# Reading a cupin surface: which nanobody side chains suit it?

How can a small antibody domain hold a surface that is greasy in one spot, charged in the next, and in between offers a glycine-rich loop with almost no side chains to grip? That is the problem posed by this cupin domain-containing protein from a Trueperaceae bacterium. The site mixes strands and loops, so a binder needs nonpolar surface, well-placed charges and backbone contacts all at once.

The target's sequence is: MSLTRYDLAAAFAPSESGASRKLLISAPGLKVLYLSLMPGQGMPVHNHPGCTVTIQGMVGEATVWLEGEAHRLTSQELVTFSGELSVSPRNLSDAPAGVLISLVEAPMSTP

The binder is a nanobody, a single-domain antibody numbered here sequentially along its chain. It starts as: DVQLQASGGGSVQAGGSLRLSCVASQNIDSLYGMGWYRQVPGSQRERVALIVESYTEYAGSVEGRFTISRDNAKNSIYLQMNNLKPEDSAVYYCRAYYNGTYWGQGTQVTVSS

Everything below, structures and outcomes alike, is calculated by a structure prediction model; nobody has measured binding. Each step tests one or more swaps against the baseline, meaning the best design so far.

In the starting model, binder residues from all three CDR loops and the framework touch the target. Y32 lies against Q41, G42 and R90, Y97 covers G40 and L92, R95 pairs with D94, and E57 pairs with R72.

## R95→M/Y97→H

What if two CDR3 residues change together, arginine to methionine at 95 and tyrosine to histidine at 97?

Prediction: The double swap is expected to be a much weaker binder, so the baseline stays. R95 had formed a salt bridge with the target's D94, while Y97 packed against G40 and L92 and hydrogen-bonded to the backbone of L92. In the new model neither residue has a reliable position. Methionine cannot replace the lost positive charge, which probably hurts, but the histidine's share is unknown.

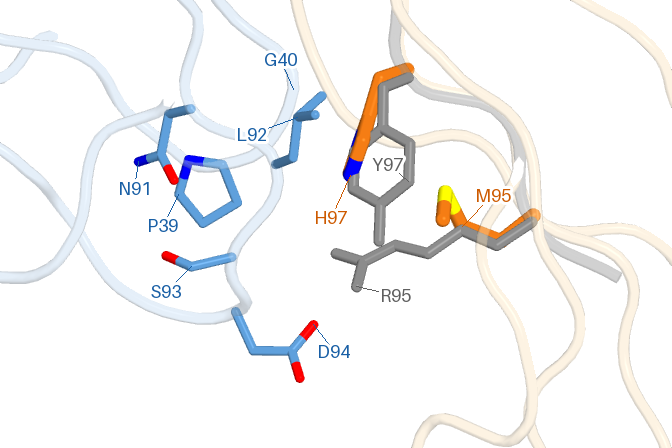
Close-up of R95→M/Y97→H, with old side chains gray, new ones orange and target residues, including G40, L92 and D94, blue. Each close-up shows one of several predicted models, with close polar atoms joined by dashes; the text goes by what most predictions agree on, which may be fewer bonds.

## L31→I/Y32→F

What if CDR1 takes isoleucine at 31 and phenylalanine at 32?

Prediction: Predicted affinity falls, and the baseline is kept. L31 had only grazed the target's R90, and I31 loses even that. F32 still packs on Q41, G42 and R90, adds M43, and keeps its backbone hydrogen bond to R90. These contacts give little reason for the loss, and the two swaps cannot be separated.

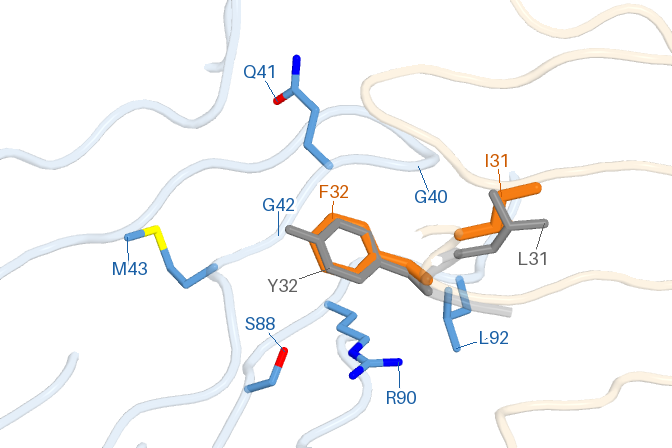
Close-up of L31→I/Y32→F beside the target's Q41, G42, M43 and R90.

## L31→V/Y97→F

What if valine goes in at 31 in CDR1, and phenylalanine at 97 in CDR3?

Prediction: This pair is expected to enhance affinity and becomes the new baseline. V31 keeps the same slight touch on R90. F97 gives up the side-chain hydrogen bond to the backbone of L92 but still packs on G40 and L92. Elsewhere, the binder's L50 now packs on L92, while Y37 loses its hydrogen bond to D94. A less polar ring probably suits the nonpolar L92, though the model doesn't isolate that swap.

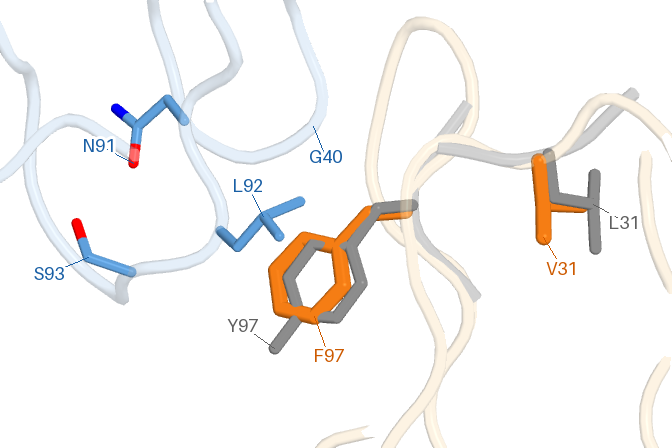
Close-up of L31→V/Y97→F with the target's G40, N91, L92 and S93.

## Y32→W/R95→Y

What if CDR1 gets a tryptophan at 32 while CDR3 gets a tyrosine at 95?

Prediction: Predicted affinity falls steeply, so neither swap is carried forward. Y32 had packed on Q41, G42, M43 and R90, with a backbone hydrogen bond to R90, and R95 had its salt bridge with D94. Both replacements end up without a dependable placement. Tyrosine has no charge to offer D94, a likely part of the cost; the larger ring at 32 may add to it.

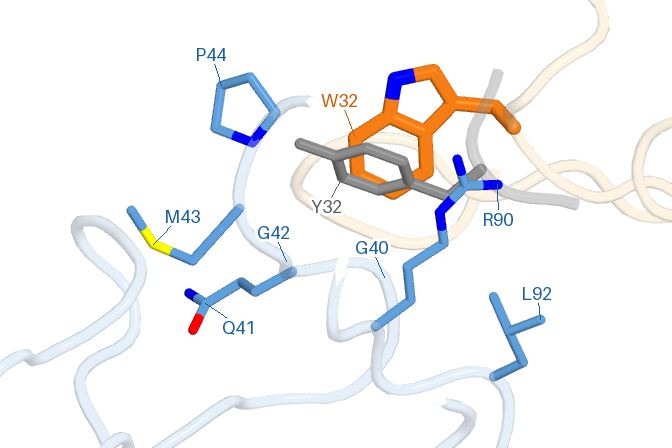
Close-up of Y32→W, laid onto the earlier design's pose, near the target's G40, Q41, M43 and R90.

## Y32→L/Y98→L/T101→S

What if leucine replaces tyrosine at 32 in CDR1 and at 98 in CDR3, with serine at 101, also in CDR3?

Prediction: The triple swap is expected to leave affinity about where it was, and the baseline is unchanged. L32 still packs on Q41 and R90 and keeps the backbone hydrogen bond, but drops G42 and M43. L98 touches G40 as lightly as Y98 did, and S101 has only a faint hold on P39, where T101 had packed. R95 gains a hydrogen bond to the backbone of S93. These small losses and the gain may roughly cancel.

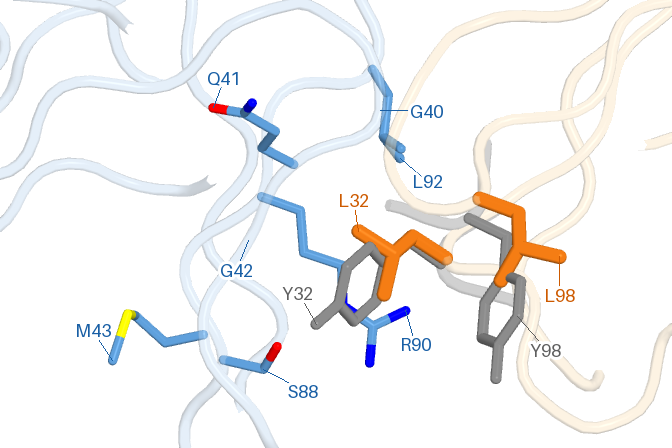
Close-up of Y32→L/Y98→L near the target's G40, Q41, G42, M43 and R90.

## Y32→R/E57→Y/G100→D

What if 32 in CDR1 becomes arginine, 57 in CDR2 tyrosine, and 100 in CDR3 aspartate?

Prediction: A far weaker binder is expected, and the baseline holds. Y32 had packed on Q41, G42, M43 and R90; E57 had a salt bridge with R72; G100 shared a backbone hydrogen bond with G40. None of the three new residues is placed with any certainty. R32 would bring positive charge towards the target's R90, and Y57 cannot pair with R72 as glutamate does, so charge is a plausible culprit. The swaps can't be ranked against each other.

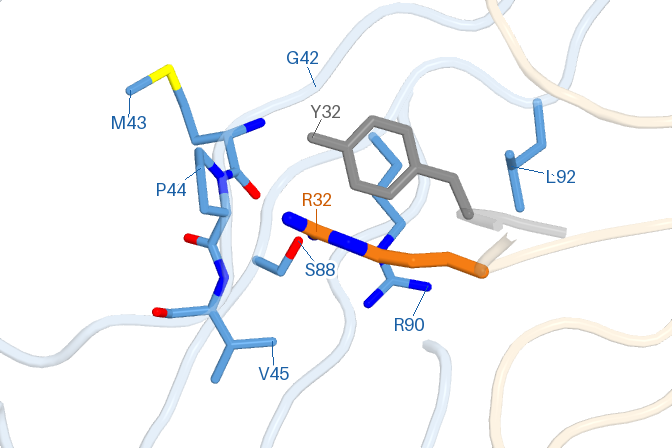
Close-up of Y32→R, laid onto the earlier design's pose, near the target's G42, M43, P44 and R90.

## Y32→F/N99→G

What if phenylalanine sits at 32 in CDR1 and glycine at 99 in CDR3?

Prediction: This design is expected to be a stronger binder, and both swaps enter the baseline. F32 matches every contact of Y32: Q41, G42, M43 and R90, plus the backbone hydrogen bond to R90. G99 keeps its backbone hydrogen bond with G40, though neighbouring G100 loses its own. Since F32 makes the same contacts, the tyrosine hydroxyl seems dispensable here. The contact list does not show where the gain comes from.

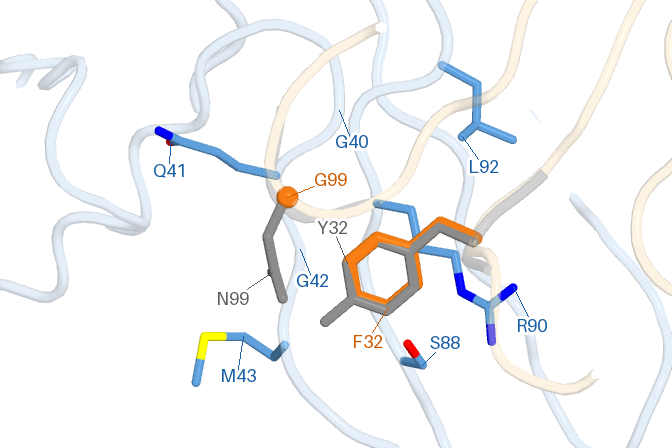
Close-up of Y32→F/N99→G with the target's G40, Q41, G42, M43 and R90.

## F32→W/F97→Y

What if the two phenylalanines change, to tryptophan at 32 in CDR1 and tyrosine at 97 in CDR3?

Prediction: Predicted affinity drops by a large margin, and both phenylalanines remain. Oddly, contacts increase. W32 keeps those of F32, adds packing on G40 and P44, and hydrogen-bonds to the backbone of G40. Y97 packs on G40 and L92 and hydrogen-bonds to the backbone of L92. The one listed loss is E53's hydrogen bond to W65, which seems too little to explain so large a fall.

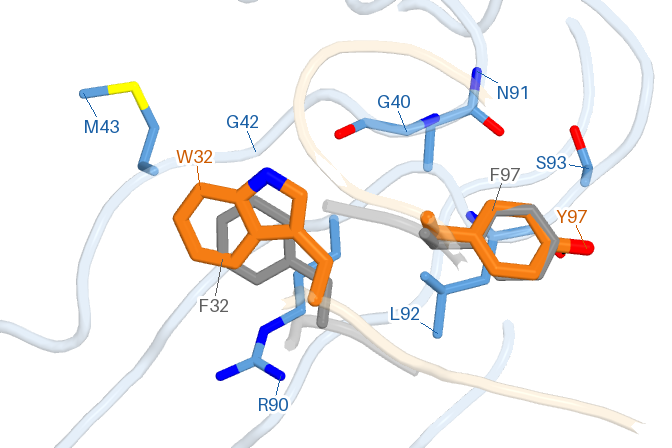
Close-up of F32→W/F97→Y with the target's G40, G42, M43, R90 and L92.

## F97→W/G99→D

What if CDR3 carries tryptophan at 97 and aspartate at 99?

Prediction: The pair is expected to reduce affinity sharply; the baseline stands. F97 had packed on G40 and L92, and G99 had a backbone hydrogen bond with G40. After the change, the model cannot settle either residue. Tryptophan is bulkier than phenylalanine and may not fit the same space, but aspartate also adds size and charge, so blame can't be assigned.

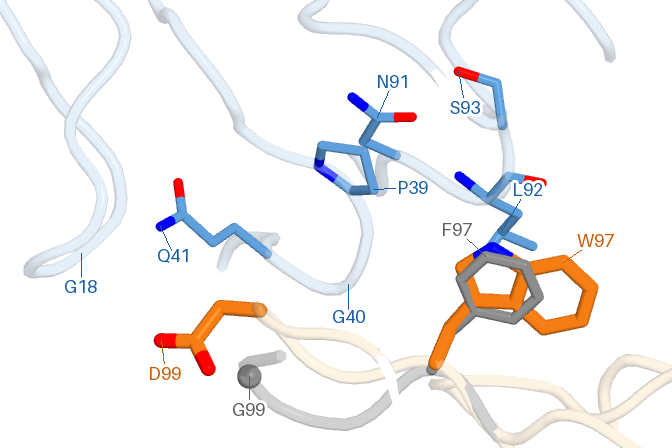
Close-up of F97→W/G99→D, laid onto the earlier design's pose, near the target's P39, G40, Q41 and L92.

## S54→K/G99→D/G100→I

What if lysine enters CDR2 at 54, and CDR3 takes aspartate at 99 and isoleucine at 100?

Prediction: A much weaker binder is expected, so nothing is carried forward. K54 loses the light touch S54 had on G68. D99 keeps the backbone hydrogen bond with G40, and I100 brushes P39 and G40 just as G100 did. With the main contacts intact, the list does not explain the size of the fall.

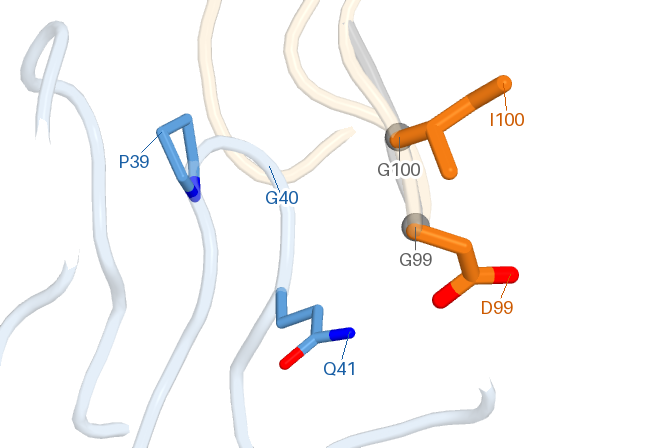
Close-up of G99→D/G100→I with the target's P39, G40 and Q41.

## G33→V/V52→Q/T101→L

What if 33 in CDR1 becomes valine, 52 in CDR2 glutamine, and 101 in CDR3 leucine?

Prediction: Predicted affinity falls heavily and the baseline survives. G33 had lightly touched L92, V52 had packed on A70, and T101 had packed on P39. All three replacements lack a trustworthy position. Glutamine is a polar choice for a spot that faces nonpolar A70, which may contribute, as may the added bulk at 33 and 101.

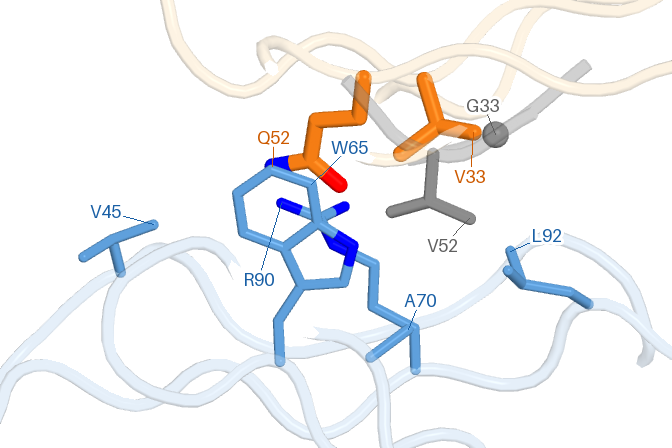
Close-up of G33→V/V52→Q with the target's V45, W65, A70, R90 and L92.

## Y55→R/E57→R/F97→L

What if two arginines go into CDR2, at 55 and 57, and leucine goes into CDR3 at 97?

Prediction: The trio is expected to be a far weaker binder, and the baseline is untouched. Y55 had packed on A70, E57 had its salt bridge with R72, and F97 had covered G40 and L92. None of the new side chains is modelled reliably. R57 would set positive charge against the target's R72, a likely source of trouble, though the other two swaps could matter as well.

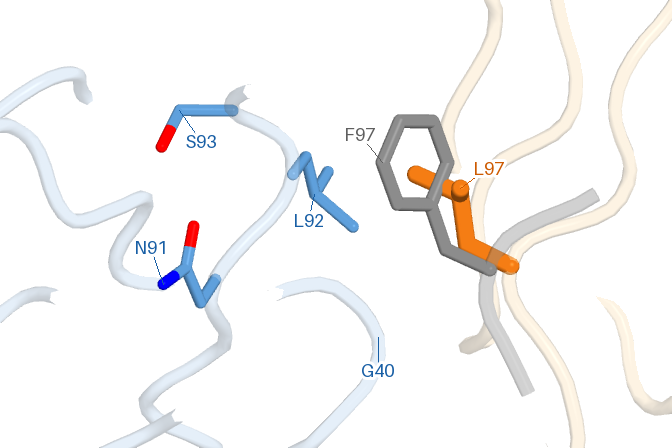
Close-up of F97→L, laid onto the earlier design's pose, near the target's G40, N91, L92 and S93.

## G33→I/R95→L

What if isoleucine sits at 33 in CDR1 and leucine at 95 in CDR3?

Prediction: This change is expected to reduce affinity by a wide margin, leaving the baseline in place. G33 had only a light contact with L92, while R95 held D94 through a salt bridge. The model has no firm placement for I33 or L95. Leucine cannot pair with a negative charge, so losing that bridge is a reasonable suspect; the extra bulk at 33 is another.

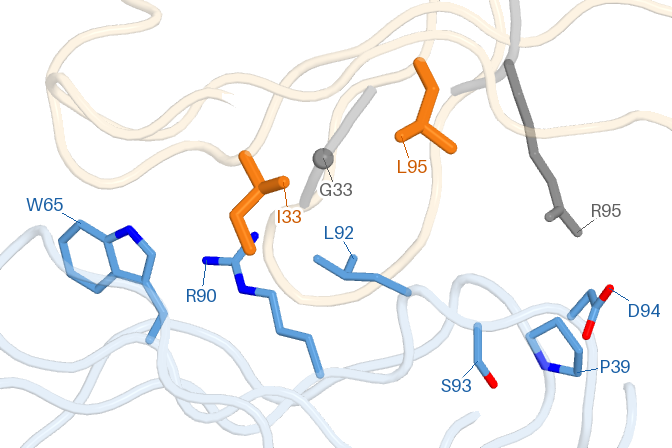
Close-up of G33→I/R95→L with the target's P39, W65, R90, L92 and D94.

## F32→H/R95→T

What if 32 in CDR1 becomes histidine and 95 in CDR3 threonine?

Prediction: Predicted affinity again falls a long way, and the baseline keeps F32 and R95. F32 had packed on Q41, G42, M43 and R90, with its backbone hydrogen bond to R90, and R95 had paired with D94. Both new residues are left in doubtful positions. Threonine is uncharged and so gives up the pairing with D94, probably at a cost. Histidine's effect stays hidden.

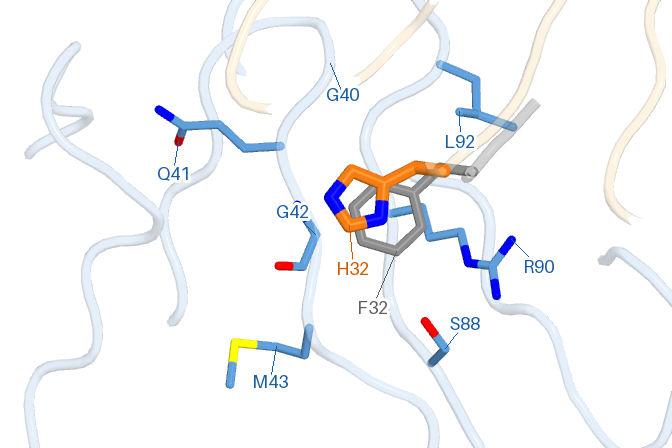
Close-up of F32→H with the target's Q41, G42, M43 and R90.

## R95→K/F97→I

What if CDR3 takes lysine at 95 and isoleucine at 97?

Prediction: The design is expected to bind far more weakly, so the baseline does not move. The contacts at stake were R95's salt bridge with D94 and F97's packing on G40 and L92, and neither reappears with confidence. Lysine keeps the positive charge, so loss of charge cannot be the reason here. Isoleucine lacks an aromatic ring, which may matter more, but the pair was not split.

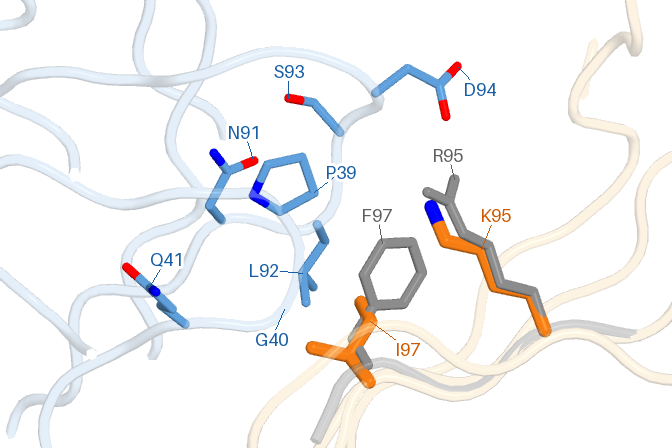
Close-up of R95→K/F97→I, laid onto the earlier design's pose, near the target's G40, L92 and D94.

## L50→D/F97→G/Y98→E

What if aspartate replaces leucine at 50 in CDR2, while CDR3 takes glycine at 97 and glutamate at 98?

Prediction: A large drop in predicted affinity follows, and all three swaps are set aside. L50 and F97 had both packed on L92, F97 also covered G40, and Y98 touched G40 lightly. The new residues have no well-defined place. Together the first two swaps remove nonpolar surface facing L92 and add a charge, which likely explains much of the loss.

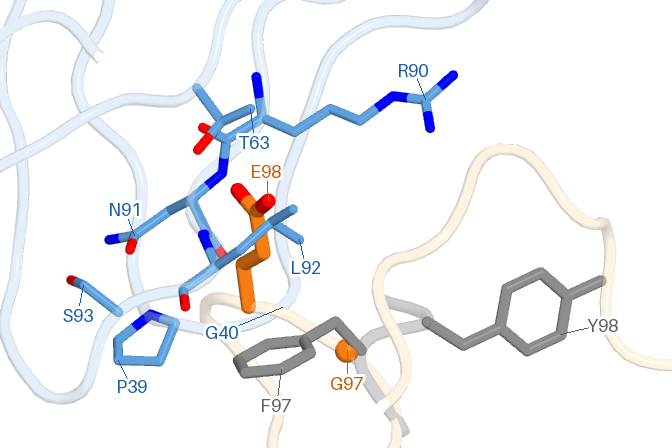
Close-up of F97→G/Y98→E, laid onto the earlier design's pose, near the target's P39, G40, R90 and L92.

## D29→S/Y55→S/Y98→K

What if serine goes in at 29 in CDR1 and at 55 in CDR2, with lysine at 98 in CDR3?

Prediction: The triple swap is expected to enhance affinity and becomes the new baseline. S55 still packs on A70, as Y55 did, and its side chain adds a hydrogen bond to the backbone of A70. Position 29 has no steady contact before or after, and K98 touches G40 as lightly as Y98 did. The new hydrogen bond is the clearest candidate for the gain, though the other swaps may help.

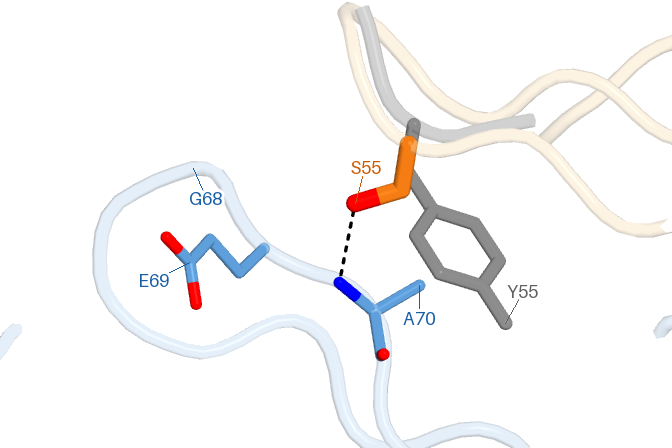
Close-up of Y55→S with the target's G68, E69 and A70.

## S54→D/T101→R

What if aspartate enters CDR2 at 54 and arginine enters CDR3 at 101?

Prediction: Predicted affinity falls far below the baseline, which therefore stays. D54 keeps the faint touch on G68. R101 still packs on P39 and even forms a salt bridge with D94, while F32 gains packing on M43. On paper the interface looks richer, so the contacts do not explain this result.

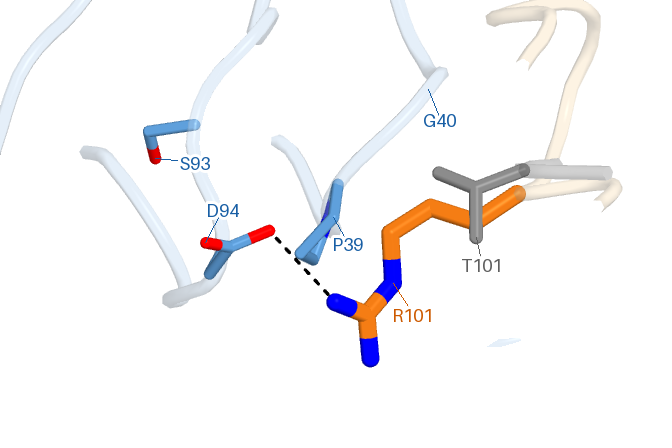
Close-up of T101→R with the target's P39, G40, S93 and D94.

## E53→L/G100→S

What if leucine replaces glutamate at 53 in CDR2, and serine replaces glycine at 100 in CDR3?

Prediction: The pair is expected to be a weaker binder, and the baseline is retained. E53 had packed on W65 and hydrogen-bonded to it; L53 packs on W65 and R90 but cannot make that bond. S100 brushes P39 and G40 as before. F32 gains M43, V52 gains R90 and L92, and S55 loses its packing on A70. The lost polar contacts may outweigh the added packing.

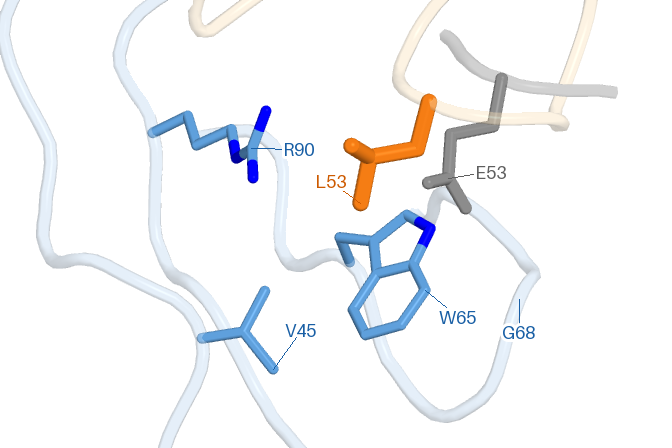
Close-up of E53→L with the target's V45, W65, G68 and R90.

## Which design stands at the end?

The best design is the baseline set by D29→S/Y55→S/Y98→K, which also carries L31→V, Y97→F, Y32→F and N99→G. It is expected to be a far stronger binder than the starting nanobody, and its modelled interface is confident. Its sequence is: DVQLQASGGGSVQAGGSLRLSCVASQNISSVFGMGWYRQVPGSQRERVALIVESSTEYAGSVEGRFTISRDNAKNSIYLQMNNLKPEDSAVYYCRAFKGGTYWGQGTQVTVSS

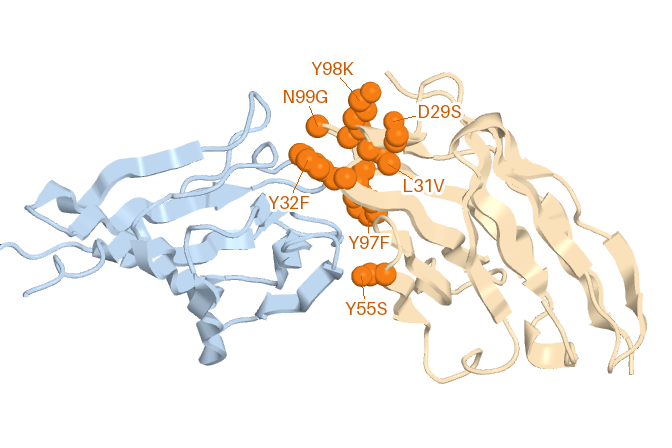
The whole final complex, with the target pale blue, the binder pale orange, and side chains that differ from the start shown as orange spheres.

## What does this target want from a binder?

What should face L92 and G40? The predictions favor phenylalanine at 97, backed by nonpolar L50. Tyrosine at 97 served the start, but returning to it alongside W32 fared badly. Histidine, tryptophan, leucine, isoleucine and glycine also failed there, always with other swaps.

What suits the loop from Q41 to M43, and R90 beside it? Phenylalanine at 32 is the favored choice, though it lost in one pairing and won in another. Leucine was tolerated in a mixed step. Tryptophan, arginine and histidine came only with large predicted losses, never tested alone.

Where do charges belong? Keep R95 opposite D94 and E57 opposite R72. Every replacement tried at either position came with a large predicted loss, even lysine at 95, but always in company. E53 is also worth keeping for its hydrogen bond to W65.

Where is small better? Serine at 55 reaches the backbone of A70, and glycine at 99 keeps the backbone bond to G40; aspartate at 99 fell far behind twice. Glycines 33 and 100 are best left alone, since every bulkier residue tried there was in a losing design. V52 should stay nonpolar against A70, and T101 is a sound fit for P39: serine was tolerated in a mixed step, leucine and arginine were not.

What is the broader caution? More contacts do not guarantee a better prediction: W32 with Y97, and R101 with D54, both added contacts and still fell far behind. Because swaps came in groups, these lessons are leads to test one at a time, and only an experiment can show whether any of these designs binds.